Client: The target is a glutaredoxin domain-containing protein from Oribacterium sp. oral taxon 078: MITVYGMPSCPDCETVEKEIRGNENFRFVDIGSHVGKMKEFLRLRDKNPAFDEAKKNGYIGIPCFLREDGSVTLSAEDVGL

The starting minibinder is: SFSPEERRIIREFREFLERNKDKSLSDLLELVMFFVDENEADNRLWRRLMRIFFRRQQGDGGEFADEDDLQ

Predicted complex (target, then binder):
């Protein structure tokens, strides 16, 4: 199970959400829908070096992809999308 | 619809974002989470605040008024 953090209003997140629809290997987490989900995302963002470039360039860092082993990538290609 | 208290919090949030517009995005996100915690926003208020925040980050430039619920 790969967890995707994002928001529907983000075009890249919308594209990913459509691509994973009906795929049980993925789940989508809307960080704008509940404060707890945003806190989950920010804990990843605050500690994971995968966000270093996004932080440097002033981006939120969504969509991002959390694998079951705890690794994070911001590349949809890295998770087969 | 939002209560008078909630409408006051929404107005204060817009002013808060304006006061902090020169902060880095990472610093602003931290400040936003403090604002939300201080006002004990429930999910309905949270969703409204996030809509306001992300529209501003996408360059909507304050184009929407407090009546954007009228959409």
């Amino acid at each position: 199970m790969i967890t995707v953090y994002g928001m529907p209003s983000c075009p890249d997140c919308e594209t990913v959400e459509k691509e994973i629809r009906g795929n049980e290997n993925f789940r989508f987490v809307d960080i704008g829908s509940h404060v707890g989900k945003m806190k989950e995302f920010l804990r990843l963002r605050d500690k994971n070096p995968a966000f270093d470039e996004a932080k440097k360039n002033g981006y939120i860092g969504i969509p991002c992809f959390l694998r079951e082993d705890g690794s994070v990538t911001l590349s949809a290609e890295d998770v087969g999308l | 619809s939002f209560s008078p208290e909630e409408r006051r919090i929404i107005r204060e949030f817009r002013e808060f974002l304006e006061r902090n517009k020169d902060k880095s995005l990472s610093d602003l996100l931290e400040l936003v989470m403090f604002f939300v915690d201080e006002n004990e926003a429930d999910n309905r208020l949270w969703r409204r605040l996030m809509r306001i925040f992300f529209r501003r980050q996408q360059g909507d430039g304050g184009e929407f008024a407090d009546e954007d619920d009228l959409q």

Where do they meet?

Consultant: The binder's second and third helices cover the target's Gly32 to Val35 stretch, its nonpolar Met7, Met38, Leu42 and Ile60, and its charged Lys39 and Arg45. All structures and binding changes here are computed predictions, not measurements. Each mutant is compared with the template, the best design so far.

Client: What do Asp37 to Trp, Arg47 to Tyr and Met50 to Asn do together?

Consultant: This mutant is expected to be a much weaker binder, with no reliable placement. In the template, Asp37 forms a salt bridge with target Lys39, Arg47 hydrogen-bonds to the backbone of target Ser33, and Met50 rests against target Gly32. Any of these replacements could be responsible.

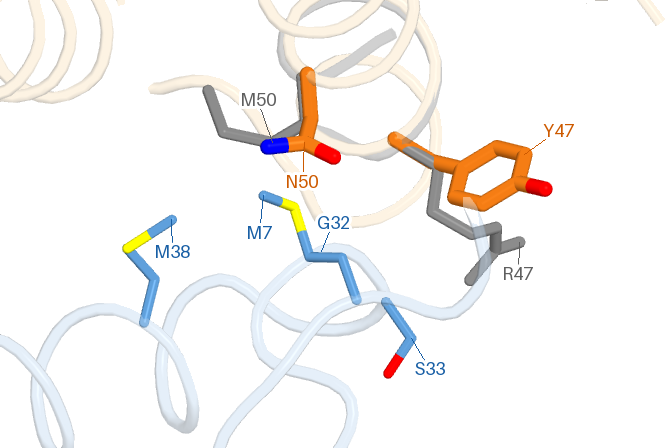
Met50 to Asn and Arg47 to Tyr near target Met7, Gly32, Ser33 and Met38, with old side chains gray, new ones orange and target residues blue. These views use one predicted model apiece and draw its polar contacts as dashes; the text counts only contacts that most of the models share.

Client: And Leu25 to Pro, Asn43 to Asp and Ala65 to Ile?

Consultant: That combination outperforms in silico and becomes the template. Pro25 keeps leucine's contact with target Ile60, though not Tyr59, while nearby Ser24 and Ser26 now engage target Gly58. Asp43 still lies against target His34 and adds a hydrogen bond to the Val35 backbone. Ile65, in a loop, makes no lasting contact. No single replacement can be credited.

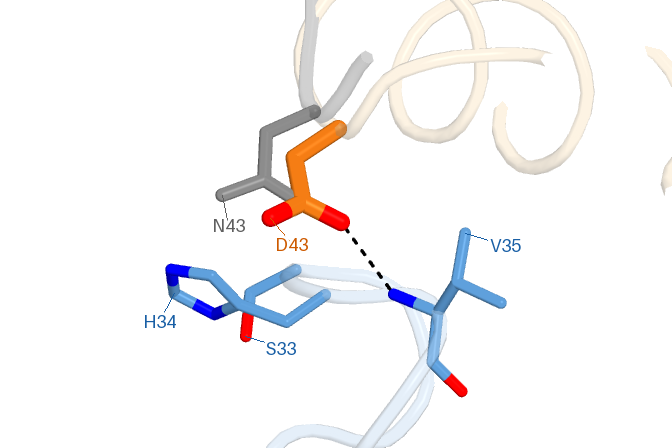
Asn43 to Asp beside target Ser33, His34 and Val35.

Client: How about Ser26 to Gly, Ala41 to Tyr and Arg47 to Tyr?

Consultant: They are predicted to be very damaging. Gly26 keeps the backbone bond to target Gly58 but loses serine's hydrogen bond to target Arg45. Tyr47 trades arginine's bonds to target Ser33 and His34 for packing against Met7 and Gly32. Tyr41 has no stable contact.

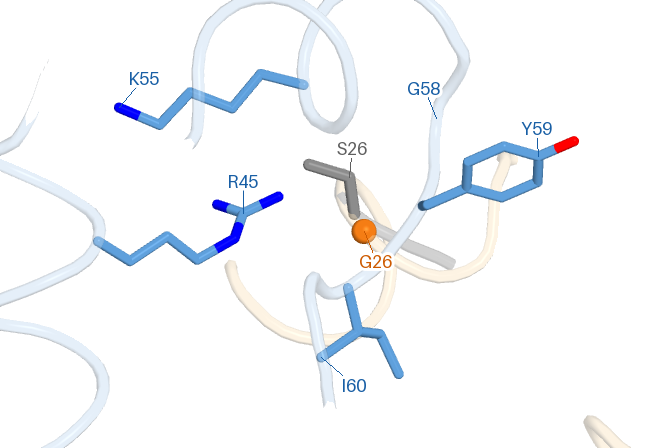
Ser26 to Gly with target Arg45, Gly58 and Tyr59.

Client: What about Arg47 to Glu alone?

Consultant: It underperforms in silico. Glutamate only grazes target Gly32 and Ser33, and arginine's hydrogen bonds are gone. The site probably prefers a long donor that can reach the backbone.

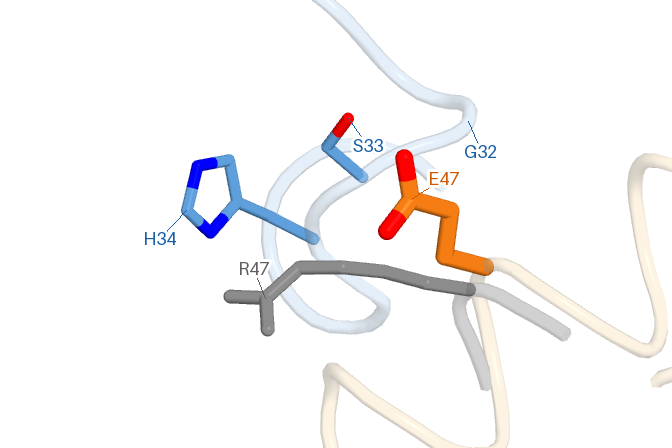
Arg47 to Glu near target Gly32, Ser33 and His34.

Client: Ser26 to Asp, Arg47 to Val and Phe54 to Met?

Consultant: Expect a far weaker binder, which the prediction cannot dock with confidence. The mutant alters two hydrogen-bonding positions and removes the ring that lies against target Met7, so the cause is unresolved.

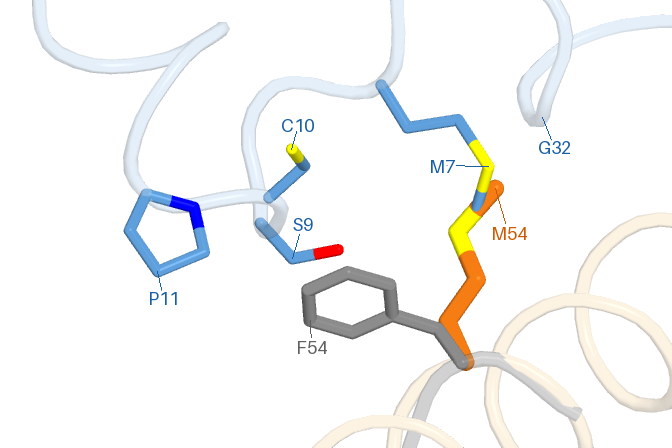
Phe54 to Met, overlaid on the template's pose, near target Met7, Ser9 and Pro11.

Client: What happens with Ser24 to Ile, Arg47 to Glu and Phe53 to Leu?

Consultant: The mutant underperforms badly in silico and sits differently. Ile24 touches target Ile60, where serine touched Gly58. Leu53 loses phenylalanine's contact with Ile60, and Glu47 has no steady partner.

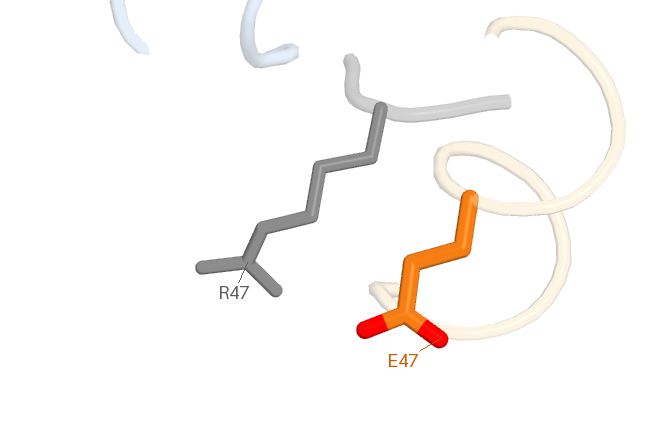
Arg47 to Glu, with the template overlaid on the new pose and no target residue near enough to draw.

Client: And Pro25 to Lys, Asp43 to Glu and Arg47 to Gln?

Consultant: These are predicted to be damaging. Lys25 still touches target Ile60, and Gln47 keeps the bond to target Ser33, though not His34. Glu43 loses the bond to target Val35, suggesting that the same charge on a longer side chain may not suffice.

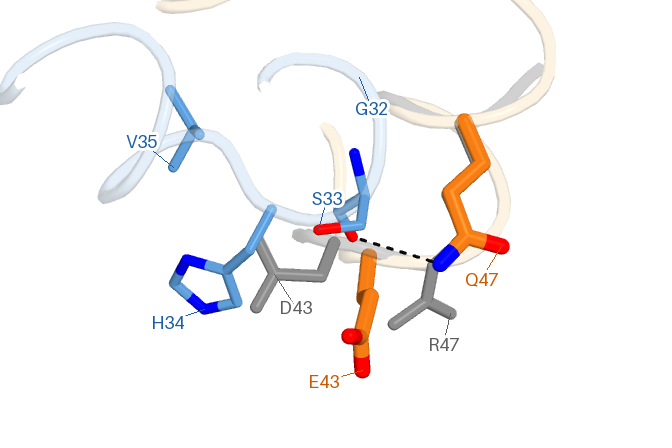
Arg47 to Gln and Asp43 to Glu along target Gly32 to Val35.

Client: How do Ser26 to Asp, Trp46 to Phe and Arg47 to Ala fare?

Consultant: Together they are expected to give a weaker binder. Asp26 forms a salt bridge with target Arg45 but lets go of Gly58. Phe46 preserves tryptophan's packing without its backbone hydrogen bonds, and Ala47 only brushes target Gly32 and Ser33.

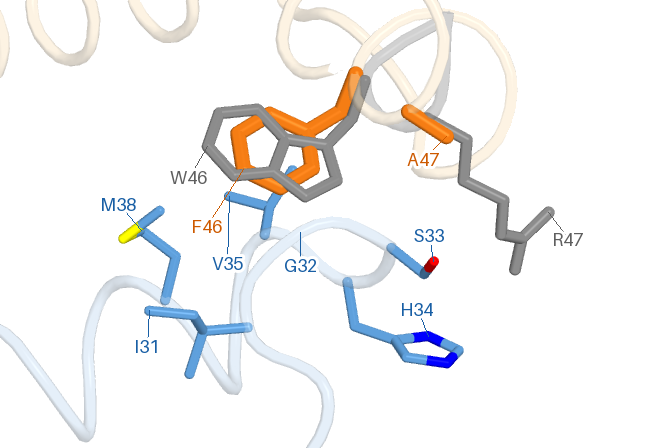
Trp46 to Phe and Arg47 to Ala beside target Ile31 to Val35 and Met38.

Client: Ser26 to Gln, Val36 to Met and Gln58 to Ile?

Consultant: In silico, this one underperforms by a wide margin. Gln26 leaves target Arg45 and Gly58 for Lys55. The binder's Ile58 touches target Cys10 but cannot make glutamine's bond to the Ser9 backbone. Met36 finds no partner, and the binder's Asp43 disengages too.

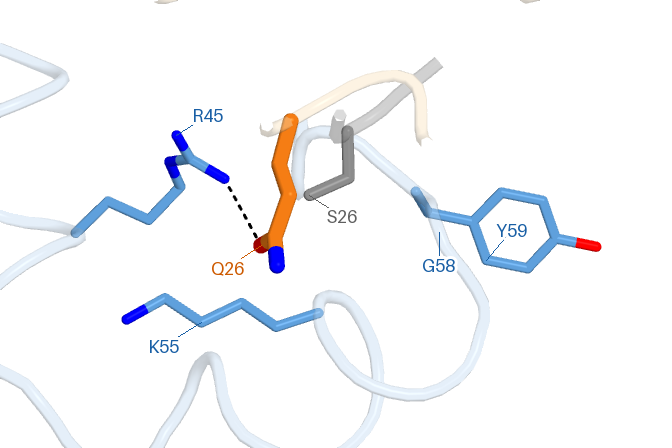
Ser26 to Gln among target Arg45, Lys55 and Gly58.

Client: What of Asp37 to Ser, Asp43 to Tyr and Phe53 to Val?

Consultant: They are predicted to be severely damaging, leaving no trustworthy pose. Gone are the acids facing target Lys39 and Val35 and the ring against target Ile60. Their separate costs are unknown.

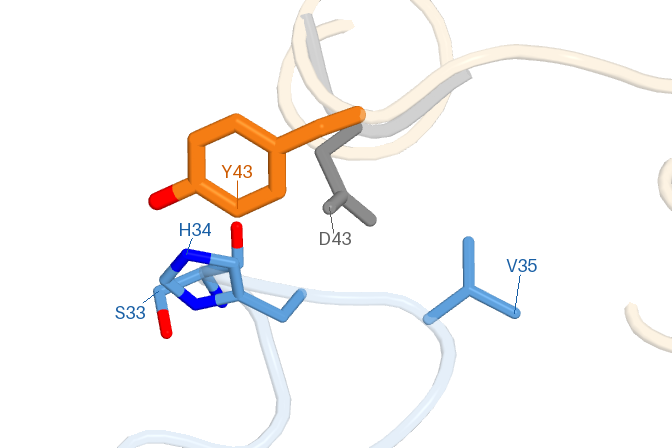
Asp43 to Tyr, overlaid on the template's pose, beside target Ser33, His34 and Val35.

Client: And Trp46 to Phe by itself?

Consultant: It is predicted to be advantageous and joins the template. Phenylalanine covers target Gly32 to Val35 and Met38 as tryptophan does, without the hydrogen bonds to the Ile31, Gly32 and His34 backbone. The binder's Val36 now packs against target Val35, so the smaller ring may allow a closer fit. The earlier loss with Phe46 presumably comes from the accompanying replacements.

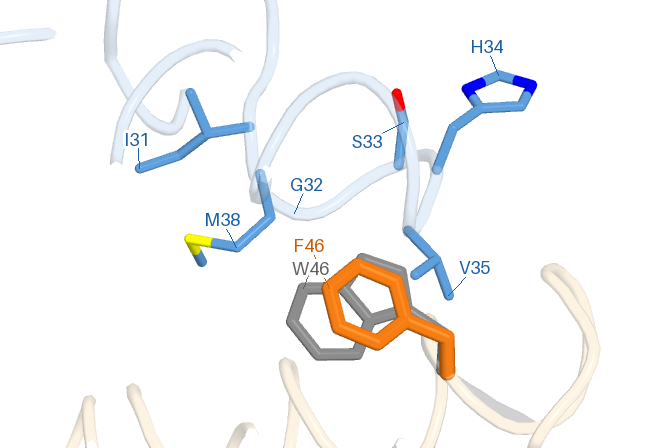
Trp46 to Phe against target Ile31 to Val35 and Met38.

Client: What about Ser26 to Glu, Glu30 to Lys and Arg47 to Lys?

Consultant: That is expected to be a considerably weaker binder. Glu26 pairs with target Arg45 but abandons Gly58, while Lys30 loses glutamate's salt bridge to that arginine. Lys47 touches target Ser33 without hydrogen-bonding, despite keeping the positive charge.

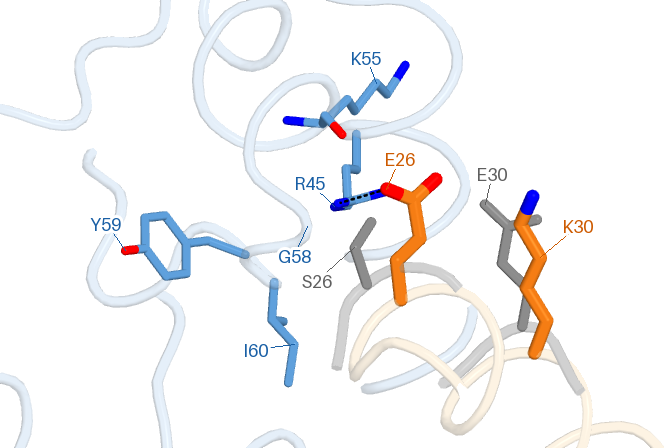
Ser26 to Glu and Glu30 to Lys near target Arg45, Lys55 and Gly58.

Client: Ser26 to Asp on its own?

Consultant: It sharply underperforms in silico. Aspartate gains a salt bridge with target Arg45 and touches Lys55, but loses the backbone bond to Gly58. The binder's Pro25 also slips off target Ile60, and Leu29 off target Met38. The charge pair apparently cannot make up for disturbing that close fit.

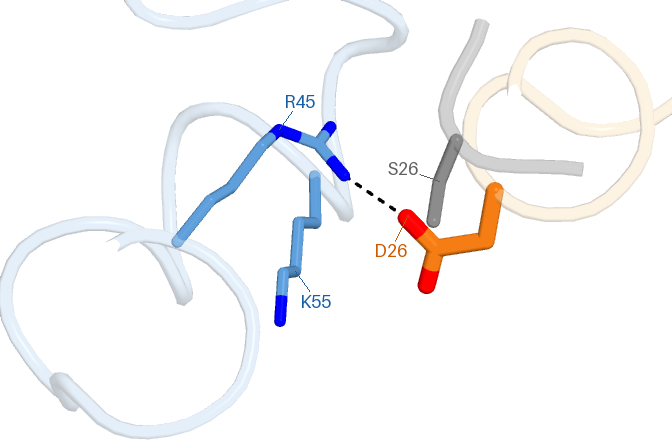
Ser26 to Asp, with the template overlaid on the new pose, near target Arg45 and Lys55.

Client: And Ser26 to Asp with Arg47 to Ala and Gln57 to Met?

Consultant: The prediction is again for a weaker binder. Asp26 exchanges its hold on target Gly58 for the Arg45 salt bridge, Ala47 loses the bond to target Ser33, and Met57 skims target Gly58 and Ile60. The contacts do not clearly explain why this costs less than Asp26 alone.

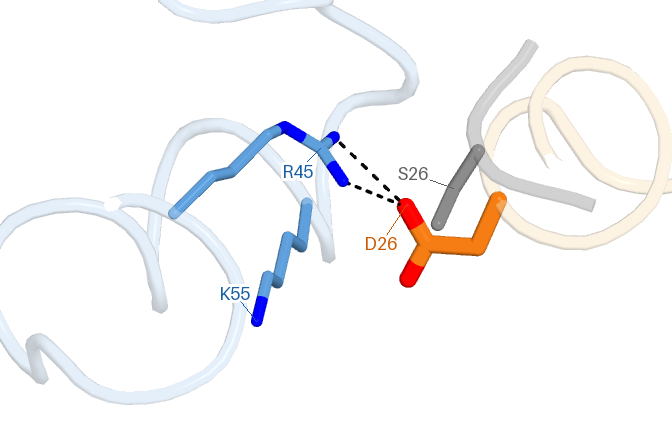
Ser26 to Asp, with the template overlaid on this mutant's pose, beside target Arg45 and Lys55.

Client: What does Arg19 to Glu do?

Consultant: It is predicted to be tolerated, with essentially no change, so the template stays. Neither side chain, on the binder's first helix, makes lasting contact with the target.

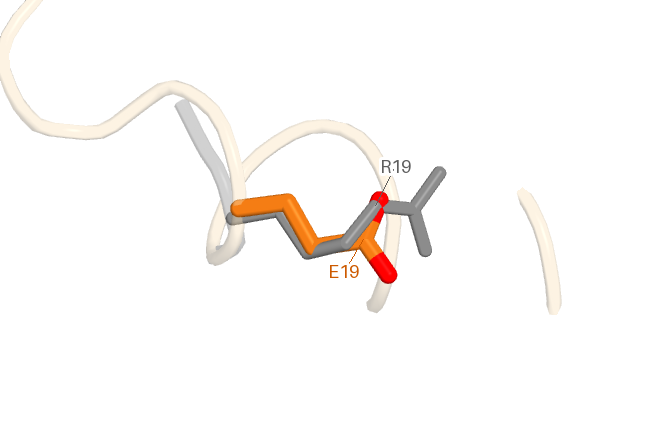
Arg19 to Glu, with no target residue close enough to show.

Client: Asp43 to Ser?

Consultant: This replacement underperforms in silico. Serine hydrogen-bonds to target His34 but loses the bond to the Val35 backbone, and the binder's Val36 leaves Val35 as well. Aspartate's carboxylate probably suits the exposed backbone NH at the start of that target helix.

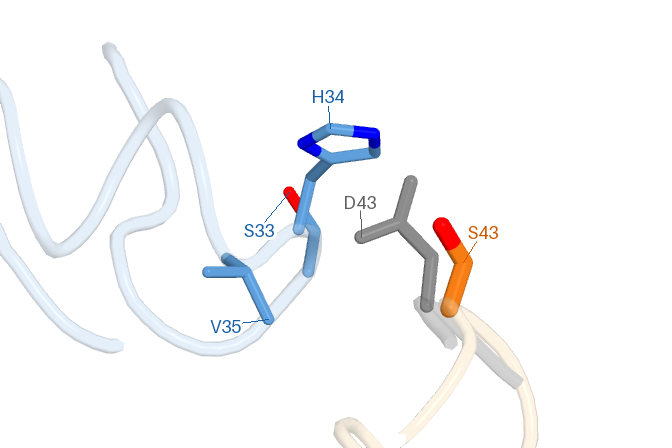
Asp43 to Ser next to target Ser33, His34 and Val35.

Client: How about Leu29 to Tyr, Asp42 to Glu and Phe54 to Ile?

Consultant: A much weaker binder is expected, with no dependable pose. In the template, Leu29 nestles among target Met38, Leu42 and Ile60, Phe54 covers target Met7, Ile60 and Ile62, and Asp42 has no steady contact. Reshaping the two nonpolar side chains may spoil the packing.

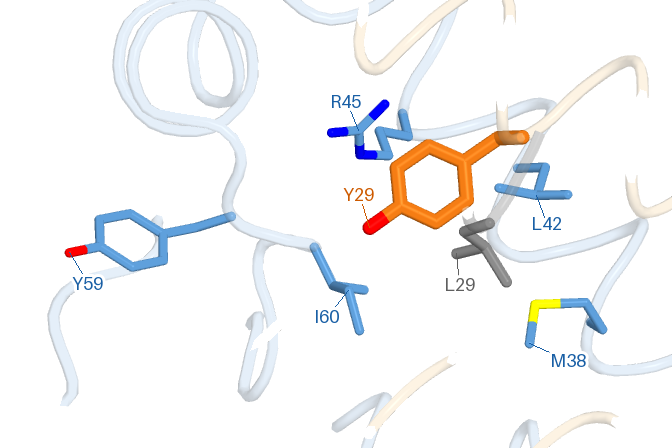
Leu29 to Tyr among target Met38, Leu42 and Ile60.

Client: Ser24 to Gly, Arg47 to Tyr and Phe53 to Tyr?

Consultant: The set is predicted to be highly damaging, and its placement is uncertain. It changes the residues that meet target Gly58, Ser33 and Ile60 respectively, so no one replacement can be blamed.

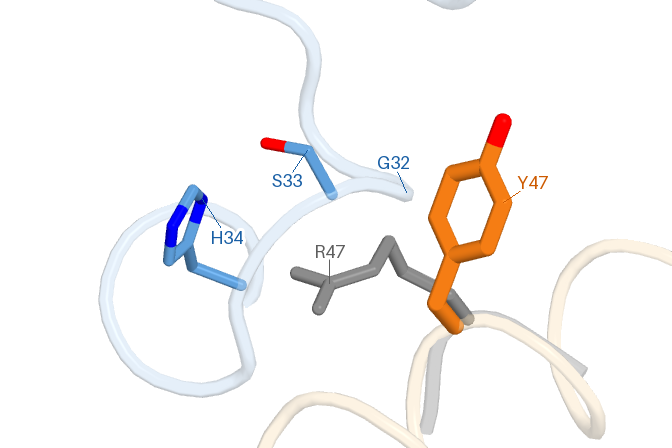
Arg47 to Tyr, overlaid on the template's pose, near target Gly32, Ser33 and His34.

Client: And Gln58 to Glu?

Consultant: It performs about the same in silico and is not carried forward. Glutamate loses the hydrogen bond to the target's Ser9 backbone and only grazes Ser9 and Pro11, so that bond seems dispensable.

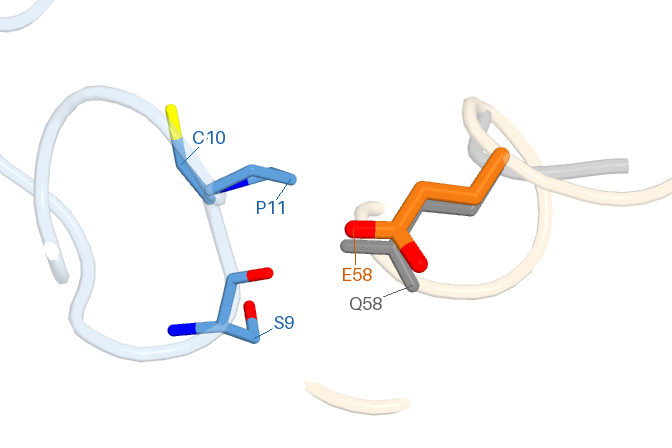
Gln58 to Glu near target Ser9, Cys10 and Pro11.

Client: Which design comes out best?

Consultant: The one carrying Leu25 to Pro, Asn43 to Asp, Trp46 to Phe and Ala65 to Ile. It is expected to be a far stronger binder than the start, with a confidently modelled interface. Its sequence is: SFSPEERRIIREFREFLERNKDKSPSDLLELVMFFVDENEADDRLFRRLMRIFFRRQQGDGGEFIDEDDLQ

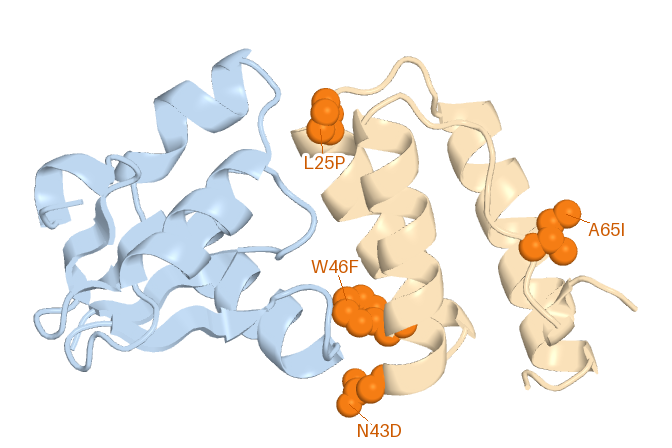
The final complex, with the target pale blue, the binder pale orange and side chains that differ from the start as orange spheres.

Client: So what does this target want from a binder?

Consultant: The predictions favor a close fit to its backbone. Along target Gly32 to Val35, that means phenylalanine over tryptophan at binder position 46, flanked by Asp43 accepting a hydrogen bond and Arg47 donating one. At target Gly58 and Arg45, they favor a small serine at binder position 26.

The best design also sets nonpolar Pro25, Leu29, Met33, Phe53 and Phe54 against the target's hydrophobic surface, and acidic Glu30 and Asp37 opposite target Arg45 and Lys39, though none of these is tested alone. Binder positions 19 and 58 tolerate glutamate. The predictions argue against shortening or reversing the charge of Arg47, swapping Asp43 for serine, or putting an acid at position 26, even when it gains a salt bridge.